Student: The target is the bacterial ferric uptake regulation protein.

Target sequence: MQRETEKLKTYLKTKGLNDSRRRQMILGEFLNTERHLSAEELYELVKKKDPNIGLATVFRALKIFVDSGLAQKVKFSDKTIKYEHKFNHNHHDHIICESCGKIVEFFDPKIELLQKTICRKNGFLINTHRLDIFGVCSACAKKVKNETISN

Starting minibinder sequence: ETVTREFANQRVIIDVDRDDVDEDEDPDGEGGNPAVDILIYRPDGEDEVVYLNPKQVRELLRSNVSDELKEAIREVLESGRSVDLDARALLQ

Predicted starting complex, target first:
């Protein structure tokens, strides 16, 4: 929490932006949530603490978090943009259900080692990676089977 | 330019950005007046937000941008409440 606040303060100084009590509160709500959030979902959480908060203000705070490196956009579809904070987590990969949008975060040391090995064999030193696996969760797979028998 | 052109035919939400912590930073040029945040909904699914500091708000109000945008900004500054331009168009 304090490191995220200090990183934000440093970024704000480089851009000549003021420190904002509302932006600090929005950051607090964002960092307290471990799930991916849309801007609207974050707005609803913040609105419970500050009923006068505006949606445009929450959107701008998220843009600042992304530009400062505290967050990243995770675009699951043309119409679904979610945000996750980057700073207080070890690296995680994602499994995404294409049918319902369920997200499973995972970390597997064997996969990490294989990635390093592949990069080394090809003359690369790995810096970072992003691994998203798209499929269908078991609940959705059962629905598809049931729907195909209905015709 | 983007702010002035993207207002037309799009749903726009304008918020006052008041911050009690930093009022002493810009009393003469950018201070004293609130900033605004402008959220622009786009048909292609990627929404945009634009921030105008107090100086930029004053410059925009003096410029030749649409009277509809100026009126919306003045309403936000006077009331301290968000303005949703889609909702205003529906009331005509």
């Amino acid at each position: 929490m304090q490191r995220e606040t200090e990183k934000l303060k440093t970024y704000l100084k480089t851009k000549g932006l003021n420190d904002s009590r509302r932006r600090q509160m929005i950051l607090g709500e964002f960092l307290n949530t471990e799930r991916h959030l849309s801007a609207e979902e974050l707005y609803e959480l913040v609105k419970k603490k500050d009923p006068n908060i505006g949606l445009a203000t929450v959107f701008r705070a998220l843009k600042i978090f992304v530009d400062s490196g505290l967050a990243q956009k995770v675009k699951f579809s043309d119409k679904t943009i979610k945000y996750e904070h980057k700073f207080n987590h070890n690296h995680h990969d994602h499994i995404i259900c294409e049918s319902c949008g369920k997200i499973v975060e995972f970390f597997d040391p064997k996969i990490e080692l294989l990635q390093k090995t592949i990069c080394r064999k090809n003359g690369f030193l790995i810096n970072t990676h992003r691994l998203d696996i798209f499929g269908v969760c078991s609940a959705c797979a059962k629905k598809v089977k049931n729907e195909t028998i209905s015709n | 330019e983007t702010v002035t052109r993207e207002f037309a035919n799009q749903r726009v939400i304008i918020d006052v950005d008041r911050d009690d912590v930093d009022e002493d930073e810009d009393p003469d040029g950018e201070g004293g007046n609130p900033a605004v945040d402008i959220l622009i909904y786009r048909p292609d699914g990627e929404d945009e937000v634009v921030y105008l500091n107090p100086k930029q708000v004053r410059e925009l109000l003096r410029s030749n941008v649409s009277d509809e945008l100026k009126e919306a900004i003045r309403e936000v500054l006077e009331s301290g409440r968000s303005v949703d331009l889609d909702a205003r168009a529906l009331l005509q």

Tutor: All structures and binding effects here are computed, not measured.

Student: The first trial changes binder aspartate 37 to alanine. This strand residue lies against target Ala56, hydrogen-bonds to Thr57 and forms a salt bridge with Arg60. Is predicted binding better or worse?

Tutor: Far worse, with no reliable bound structure. Alanine can make neither polar interaction, which probably matters.

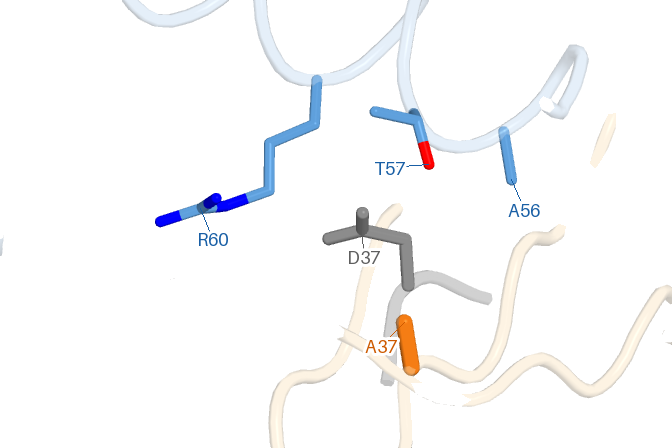
Binder aspartate 37 to alanine, with the old side chain gray, the new one orange, and target Ala56, Thr57 and Arg60 blue. Throughout, dashed lines are the polar contacts of just the one model drawn; the text counts only contacts that most of the models share.

Student: Binder Asp17 pairs with target Arg60, and binder Asp44 grazes target Asp78. Would aspartate 17 to glutamate plus aspartate 44 to serine mature affinity?

Tutor: No, predicted affinity erodes sharply, and the binder's placement becomes uncertain. The longer acid may fit poorly beside Arg60, but either substitution could be responsible.

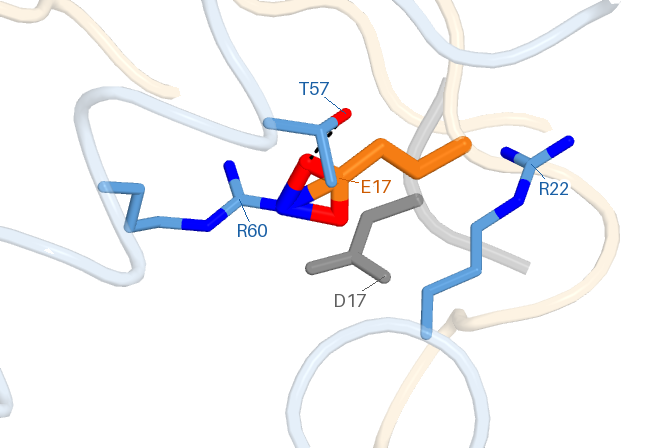
Binder aspartate 17 to glutamate, with target Arg22, Thr57 and Arg60.

Student: Binder Asp19 hydrogen-bonds to target Ser20, and binder Tyr51 rests on target Arg60. Should I expect a boost from aspartate 19 to methionine with tyrosine 51 to glutamate?

Tutor: No, expect a steep decline, without a convincing complex. Losing the hydrogen bond, the ring against arginine, or both could explain it.

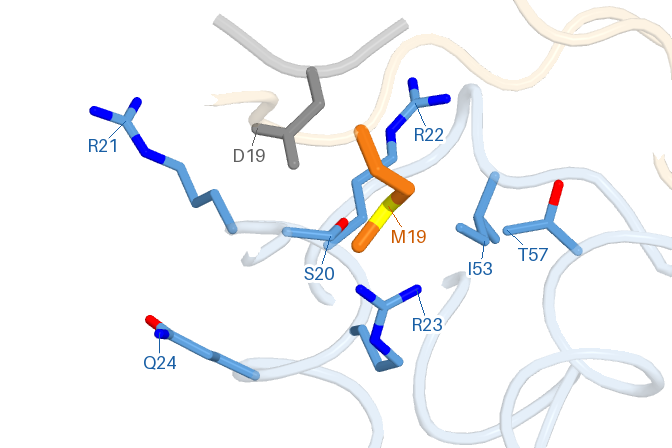
Binder aspartate 19 to methionine, with target Ser20, Arg21, Arg22 and Arg23.

Student: I need something at least as good as the incumbent, still the starting design. Binder Glu46 forms a salt bridge with target Lys75. Does glutamate 46 to alanine with tyrosine 51 to lysine clear that bar?

Tutor: No, it is predicted to fall far short, and no clear pose emerges. Removing an acid and adding a base plausibly suits this positive surface poorly.

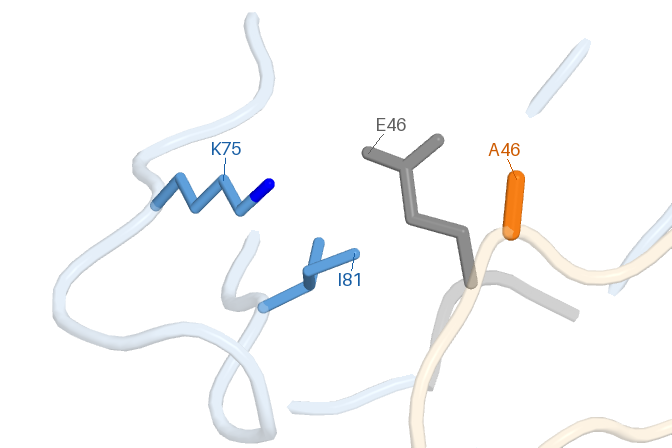
Binder glutamate 46 to alanine, with target Lys75 and Ile81.

Student: Binder Asp15 hydrogen-bonds to the backbone of target Leu55, Ala56 and Thr57, while binder Leu39 touches target Leu55, Ala56 and Phe59. Weaker or stronger with aspartate 15 to leucine and leucine 39 to phenylalanine?

Tutor: Much weaker in the prediction, with no settled placement. Asp15 seems to cap the start of a target helix, which leucine cannot do, though phenylalanine may also crowd the site.

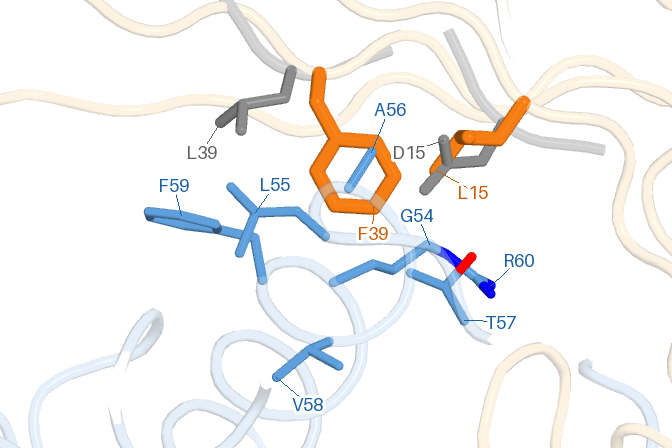
Binder aspartate 15 to leucine and leucine 39 to phenylalanine, with target Gly54 through Arg60.

Student: Binder Asp22, in a loop, only brushes target Asn18. Does aspartate 22 to glutamine, together with leucine 39 to isoleucine, improve on the incumbent?

Tutor: No, predicted binding declines greatly, leaving no trustworthy contacts. Isoleucine's branching might spoil the fit against the helix, but its effect isn't isolated.

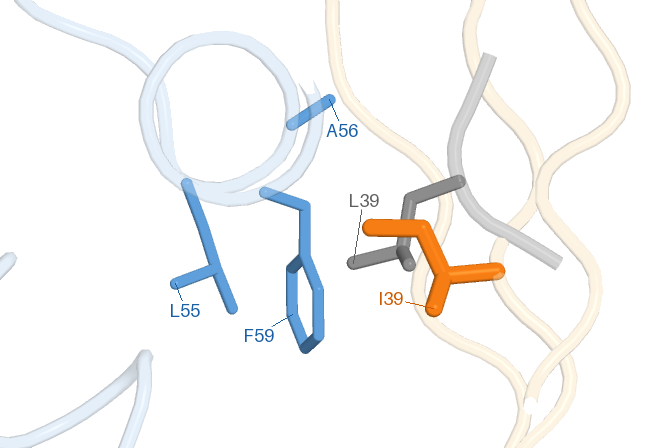
Binder leucine 39 to isoleucine, with target Leu55, Ala56 and Phe59.

Student: Binder Val49, on the third strand, touches target Phe59, Arg60 and Lys63. Better or worse after valine 49 to glutamine and tyrosine 51 to lysine?

Tutor: Far worse, apparently, and the predicted docking is unreliable. Lysine may repel Arg60, and glutamine may disturb the packing.

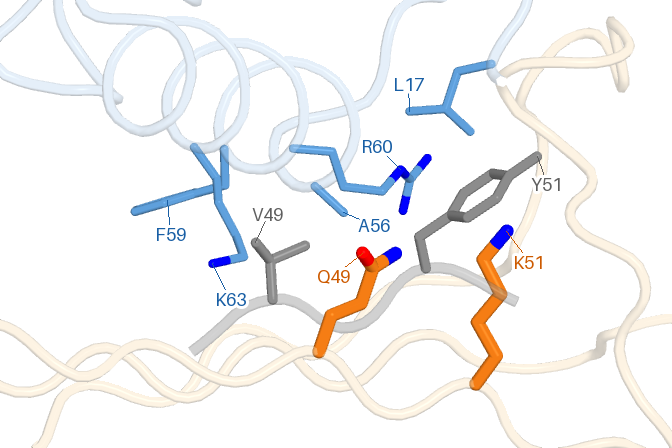
Binder valine 49 to glutamine and tyrosine 51 to lysine, with target Phe59, Arg60 and Lys63.

Student: Binder Tyr41, another loop residue, hardly reaches target Leu55. Would aspartate 22 to tyrosine with tyrosine 41 to tryptophan mature affinity?

Tutor: No, predicted affinity stays about flat, so neither is kept. Tyr22 meets target Lys15 and Leu17, while Trp41 hydrogen-bonds to target Glu40 and touches Phe59. Binder Asp37 loses its hold on target Thr57, perhaps offsetting the gains.

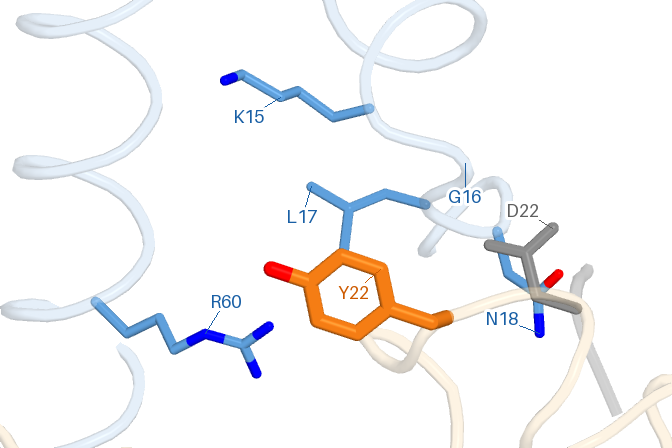
Binder aspartate 22 to tyrosine, with target Lys15, Leu17 and Asn18.

Student: Back where the binder meets target Ala56, Thr57 and Arg60, should I expect aspartate 37 to tryptophan to boost binding?

Tutor: No, expect a large decline, with no credible pose. The ring system is probably too bulky there.

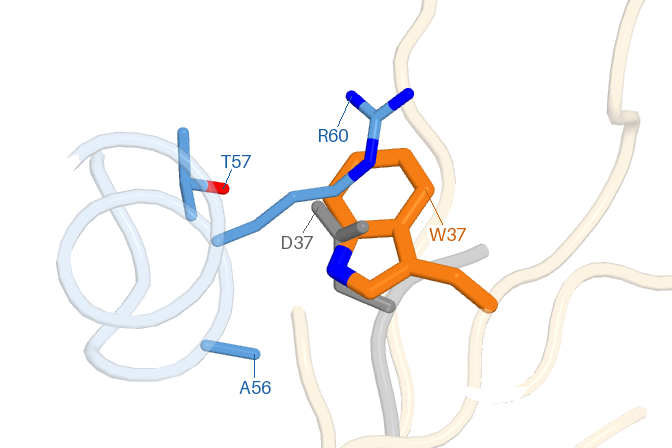
Binder aspartate 37 to tryptophan, with target Ala56, Thr57 and Arg60.

Student: At the same position, does aspartate 37 to glutamate at least match the incumbent?

Tutor: No, it is predicted to fall far short, with its placement unresolved. The charge is unchanged, so the extra length is the likely problem.

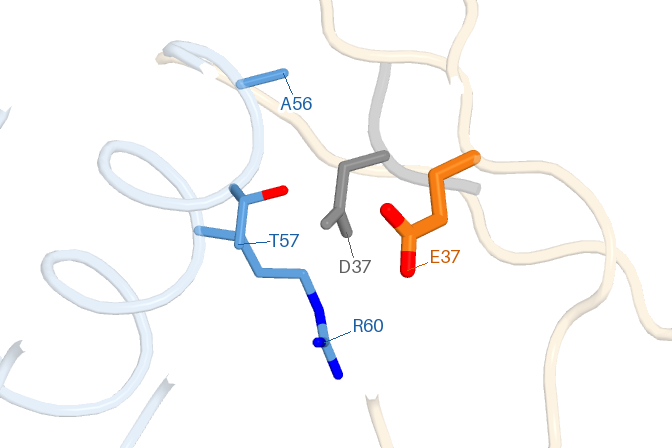
Binder aspartate 37 to glutamate, with target Ala56, Thr57 and Arg60.

Student: Binder Leu39 and Asp47 both touch target Phe59. Weaker or stronger with leucine 39 to glycine and aspartate 47 to glutamate?

Tutor: Much weaker as modelled, with no dependable complex. Glycine removes hydrophobic packing and may loosen the strand, although glutamate could contribute.

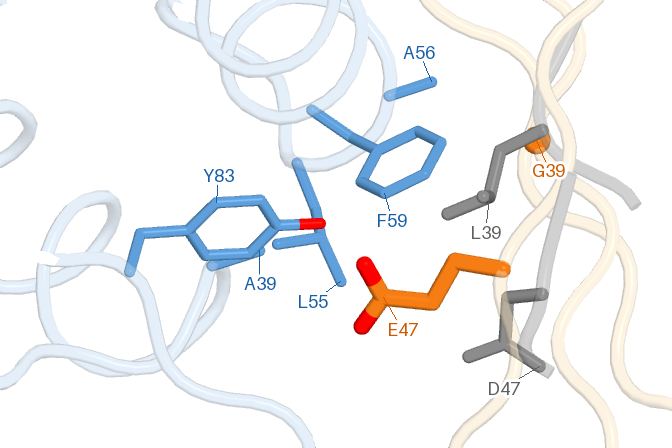
Binder leucine 39 to glycine and aspartate 47 to glutamate, with target Leu55, Ala56 and Phe59.

Student: In the binder loop that skims target Asn18, does aspartate 22 to proline improve on the incumbent?

Tutor: Yes, predicted binding improves greatly, making this the new incumbent. Pro22 still only skims Asn18. Elsewhere, binder Asp19 gains contact with target Arg21, binder Asp20 with target Ser20, and binder Glu46 pairs with target Lys73, while binder Asp15 loses its bond to the backbone of target Thr57. Proline may stiffen the loop in a shape that presents its neighbours well.

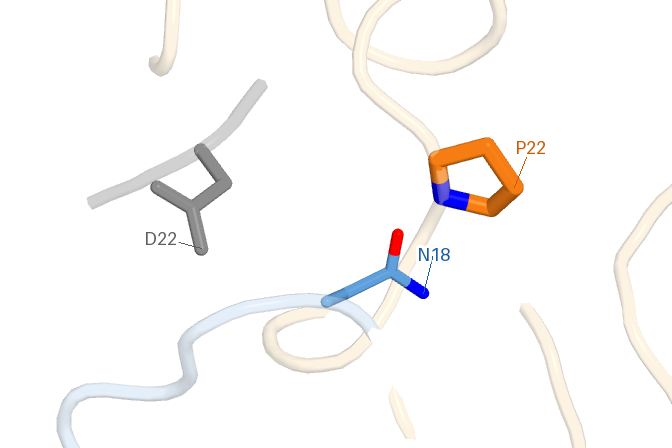
Binder aspartate 22 to proline, with target Asn18.

Student: With Pro22 carried forward, binder Tyr51 still lies on target Arg60. Better or worse after tyrosine 51 to glutamine?

Tutor: Far worse by prediction, with no well-defined pose. This substitution stands alone, suggesting that the aromatic ring against arginine matters in itself.

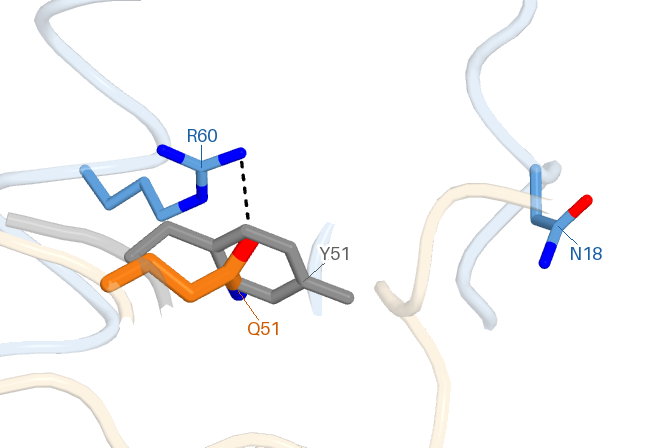
Binder tyrosine 51 to glutamine, with target Asn18 and Arg60.

Student: Binder Asp15 still bonds to the backbone of target Leu55 and Ala56, which binder Leu39 also touches. Would aspartate 15 to tyrosine with leucine 39 to phenylalanine mature affinity?

Tutor: No, predicted affinity erodes badly, and the docking is uncertain. A lost helix cap or crowding could be the cause; the two remain entangled.

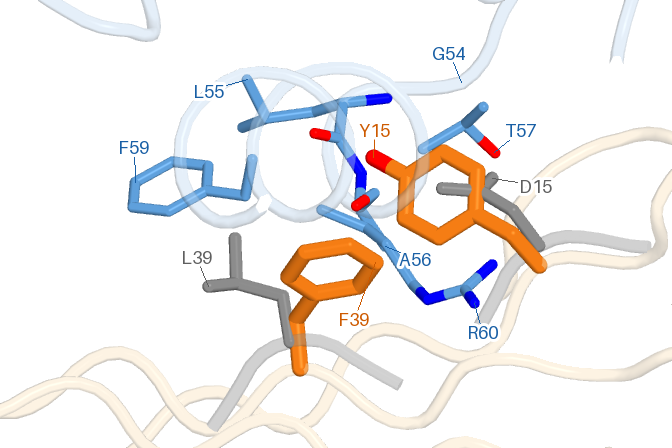
Binder aspartate 15 to tyrosine and leucine 39 to phenylalanine, with target Gly54, Leu55, Ala56 and Phe59.

Student: Binder Asp20 hydrogen-bonds to target Asn18 and forms salt bridges with Arg23 and Arg60. Should I expect a boost from aspartate 20 to methionine with tyrosine 51 to arginine?

Tutor: No, expect a severe decline, with no reliable structure. The pair removes an acid and a ring while adding positive charge near target arginines, any of which could hurt.

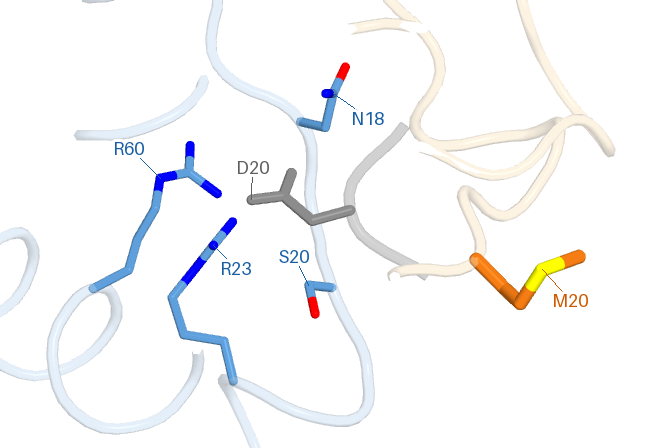
Binder aspartate 20 to methionine, with target Asn18, Ser20, Arg23 and Arg60.

Student: Binder Tyr41 grazes target Leu55, and binder Val49 meets target Phe59, Arg60 and Lys63. Does tyrosine 41 to methionine with valine 49 to serine clear the incumbent's bar?

Tutor: Yes, it roughly matches in predicted binding, but the incumbent stays. Met41 just reaches target Glu40, and Ser49 keeps only target Phe59. Binder Asp15 gains hydrogen bonds to target Thr57 while binder Glu46 loses its salt bridge to target Lys75, so the changes may cancel.

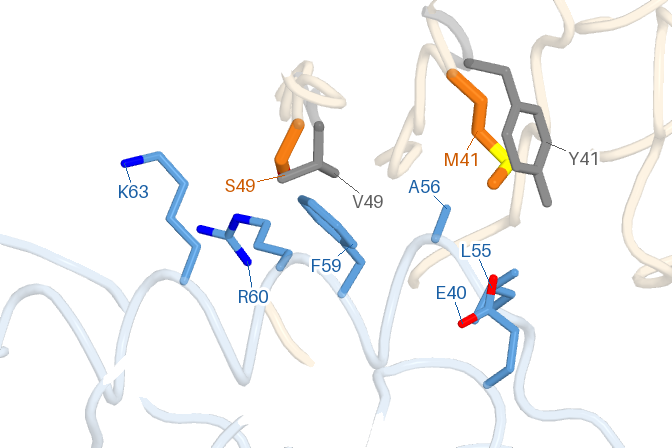
Binder tyrosine 41 to methionine and valine 49 to serine, with target Glu40, Leu55, Phe59 and Lys63.

Student: Binder Val36 makes no lasting target contact, while its neighbour Asp37 engages target Ala56, Thr57 and Arg60. Does valine 36 to leucine with aspartate 37 to asparagine improve on the incumbent?

Tutor: Yes, predicted binding improves, and both are carried forward. Leu36 still has no steady contact. Asn37 keeps the packing and the Thr57 hydrogen bond but gives up the salt bridge. Binder Asp15 gains hydrogen bonds to target Thr57, and the backbone of binder Asp20 bonds to target Asn18. Given the alanine, tryptophan and glutamate results, position 37 seems to need aspartate's size and polarity more than its charge, though neither substitution can be credited alone.

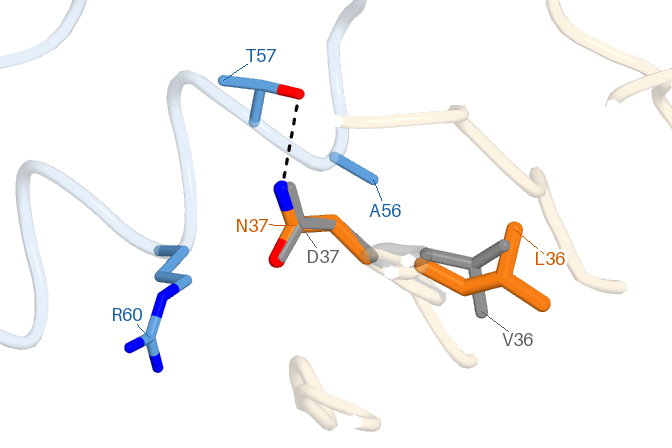
Binder valine 36 to leucine and aspartate 37 to asparagine, with target Ala56, Thr57 and Arg60.

Student: Binder Asp19 now hydrogen-bonds to target Ser20 and the backbone of Arg21 and Arg22. Weaker or stronger with aspartate 19 to histidine?

Tutor: Much weaker as computed, with no clear pose, so Asp19 stays. It appears to cap another target helix, a job poorly suited to histidine or the earlier methionine.

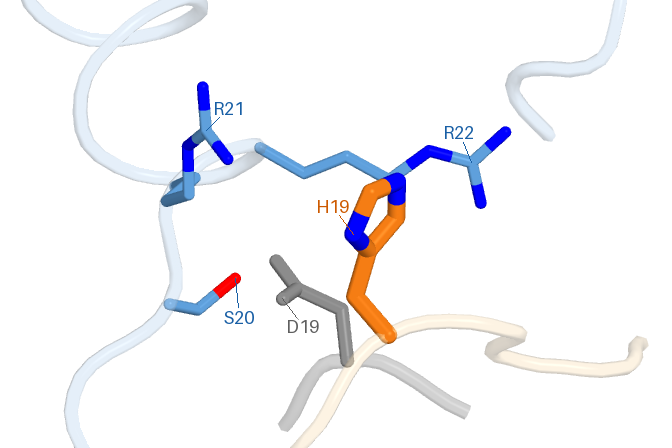
Binder aspartate 19 to histidine, with target Ser20, Arg21 and Arg22.

Student: Which design is best overall?

Tutor: The one combining aspartate 22 to proline, valine 36 to leucine and aspartate 37 to asparagine. It is predicted to bind far better than the start, with a confidently modelled interface.

Its sequence: ETVTREFANQRVIIDVDRDDVPEDEDPDGEGGNPALNILIYRPDGEDEVVYLNPKQVRELLRSNVSDELKEAIREVLESGRSVDLDARALLQ

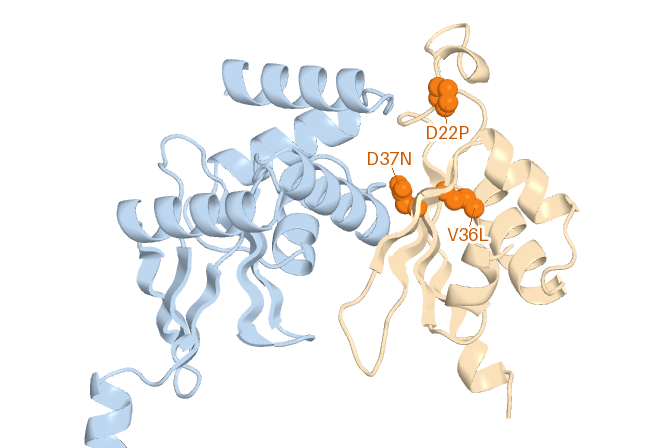
The final complex, with the target pale blue, the binder pale orange and the side chains that differ from the start as orange spheres.

Student: What does this target want from a binder?

Tutor: The predictions favor short acids at binder positions 15 and 19, where target helices begin and expose their backbone. Further acids complement the positive surface: binder Asp20 meets target Arg23 and Arg60, binder Glu46 meets target Lys73 and Lys75, and binder Asp47 meets target Lys79. Of these acids, only Asp19 is tested alone.

They also favor a short polar side chain at binder position 37, tyrosine at 51 against target Arg60, and proline in the loop at 22. Binder Leu39 seems suited to target Leu55, Ala56 and Phe59, though it changes only in paired substitutions. Binder positions 41 and 49 look more tolerant.

The predictions argue against trimming or enlarging position 37, removing the ring at 51 or replacing the helix-capping acids, and probably against adding positive charge near target Arg60.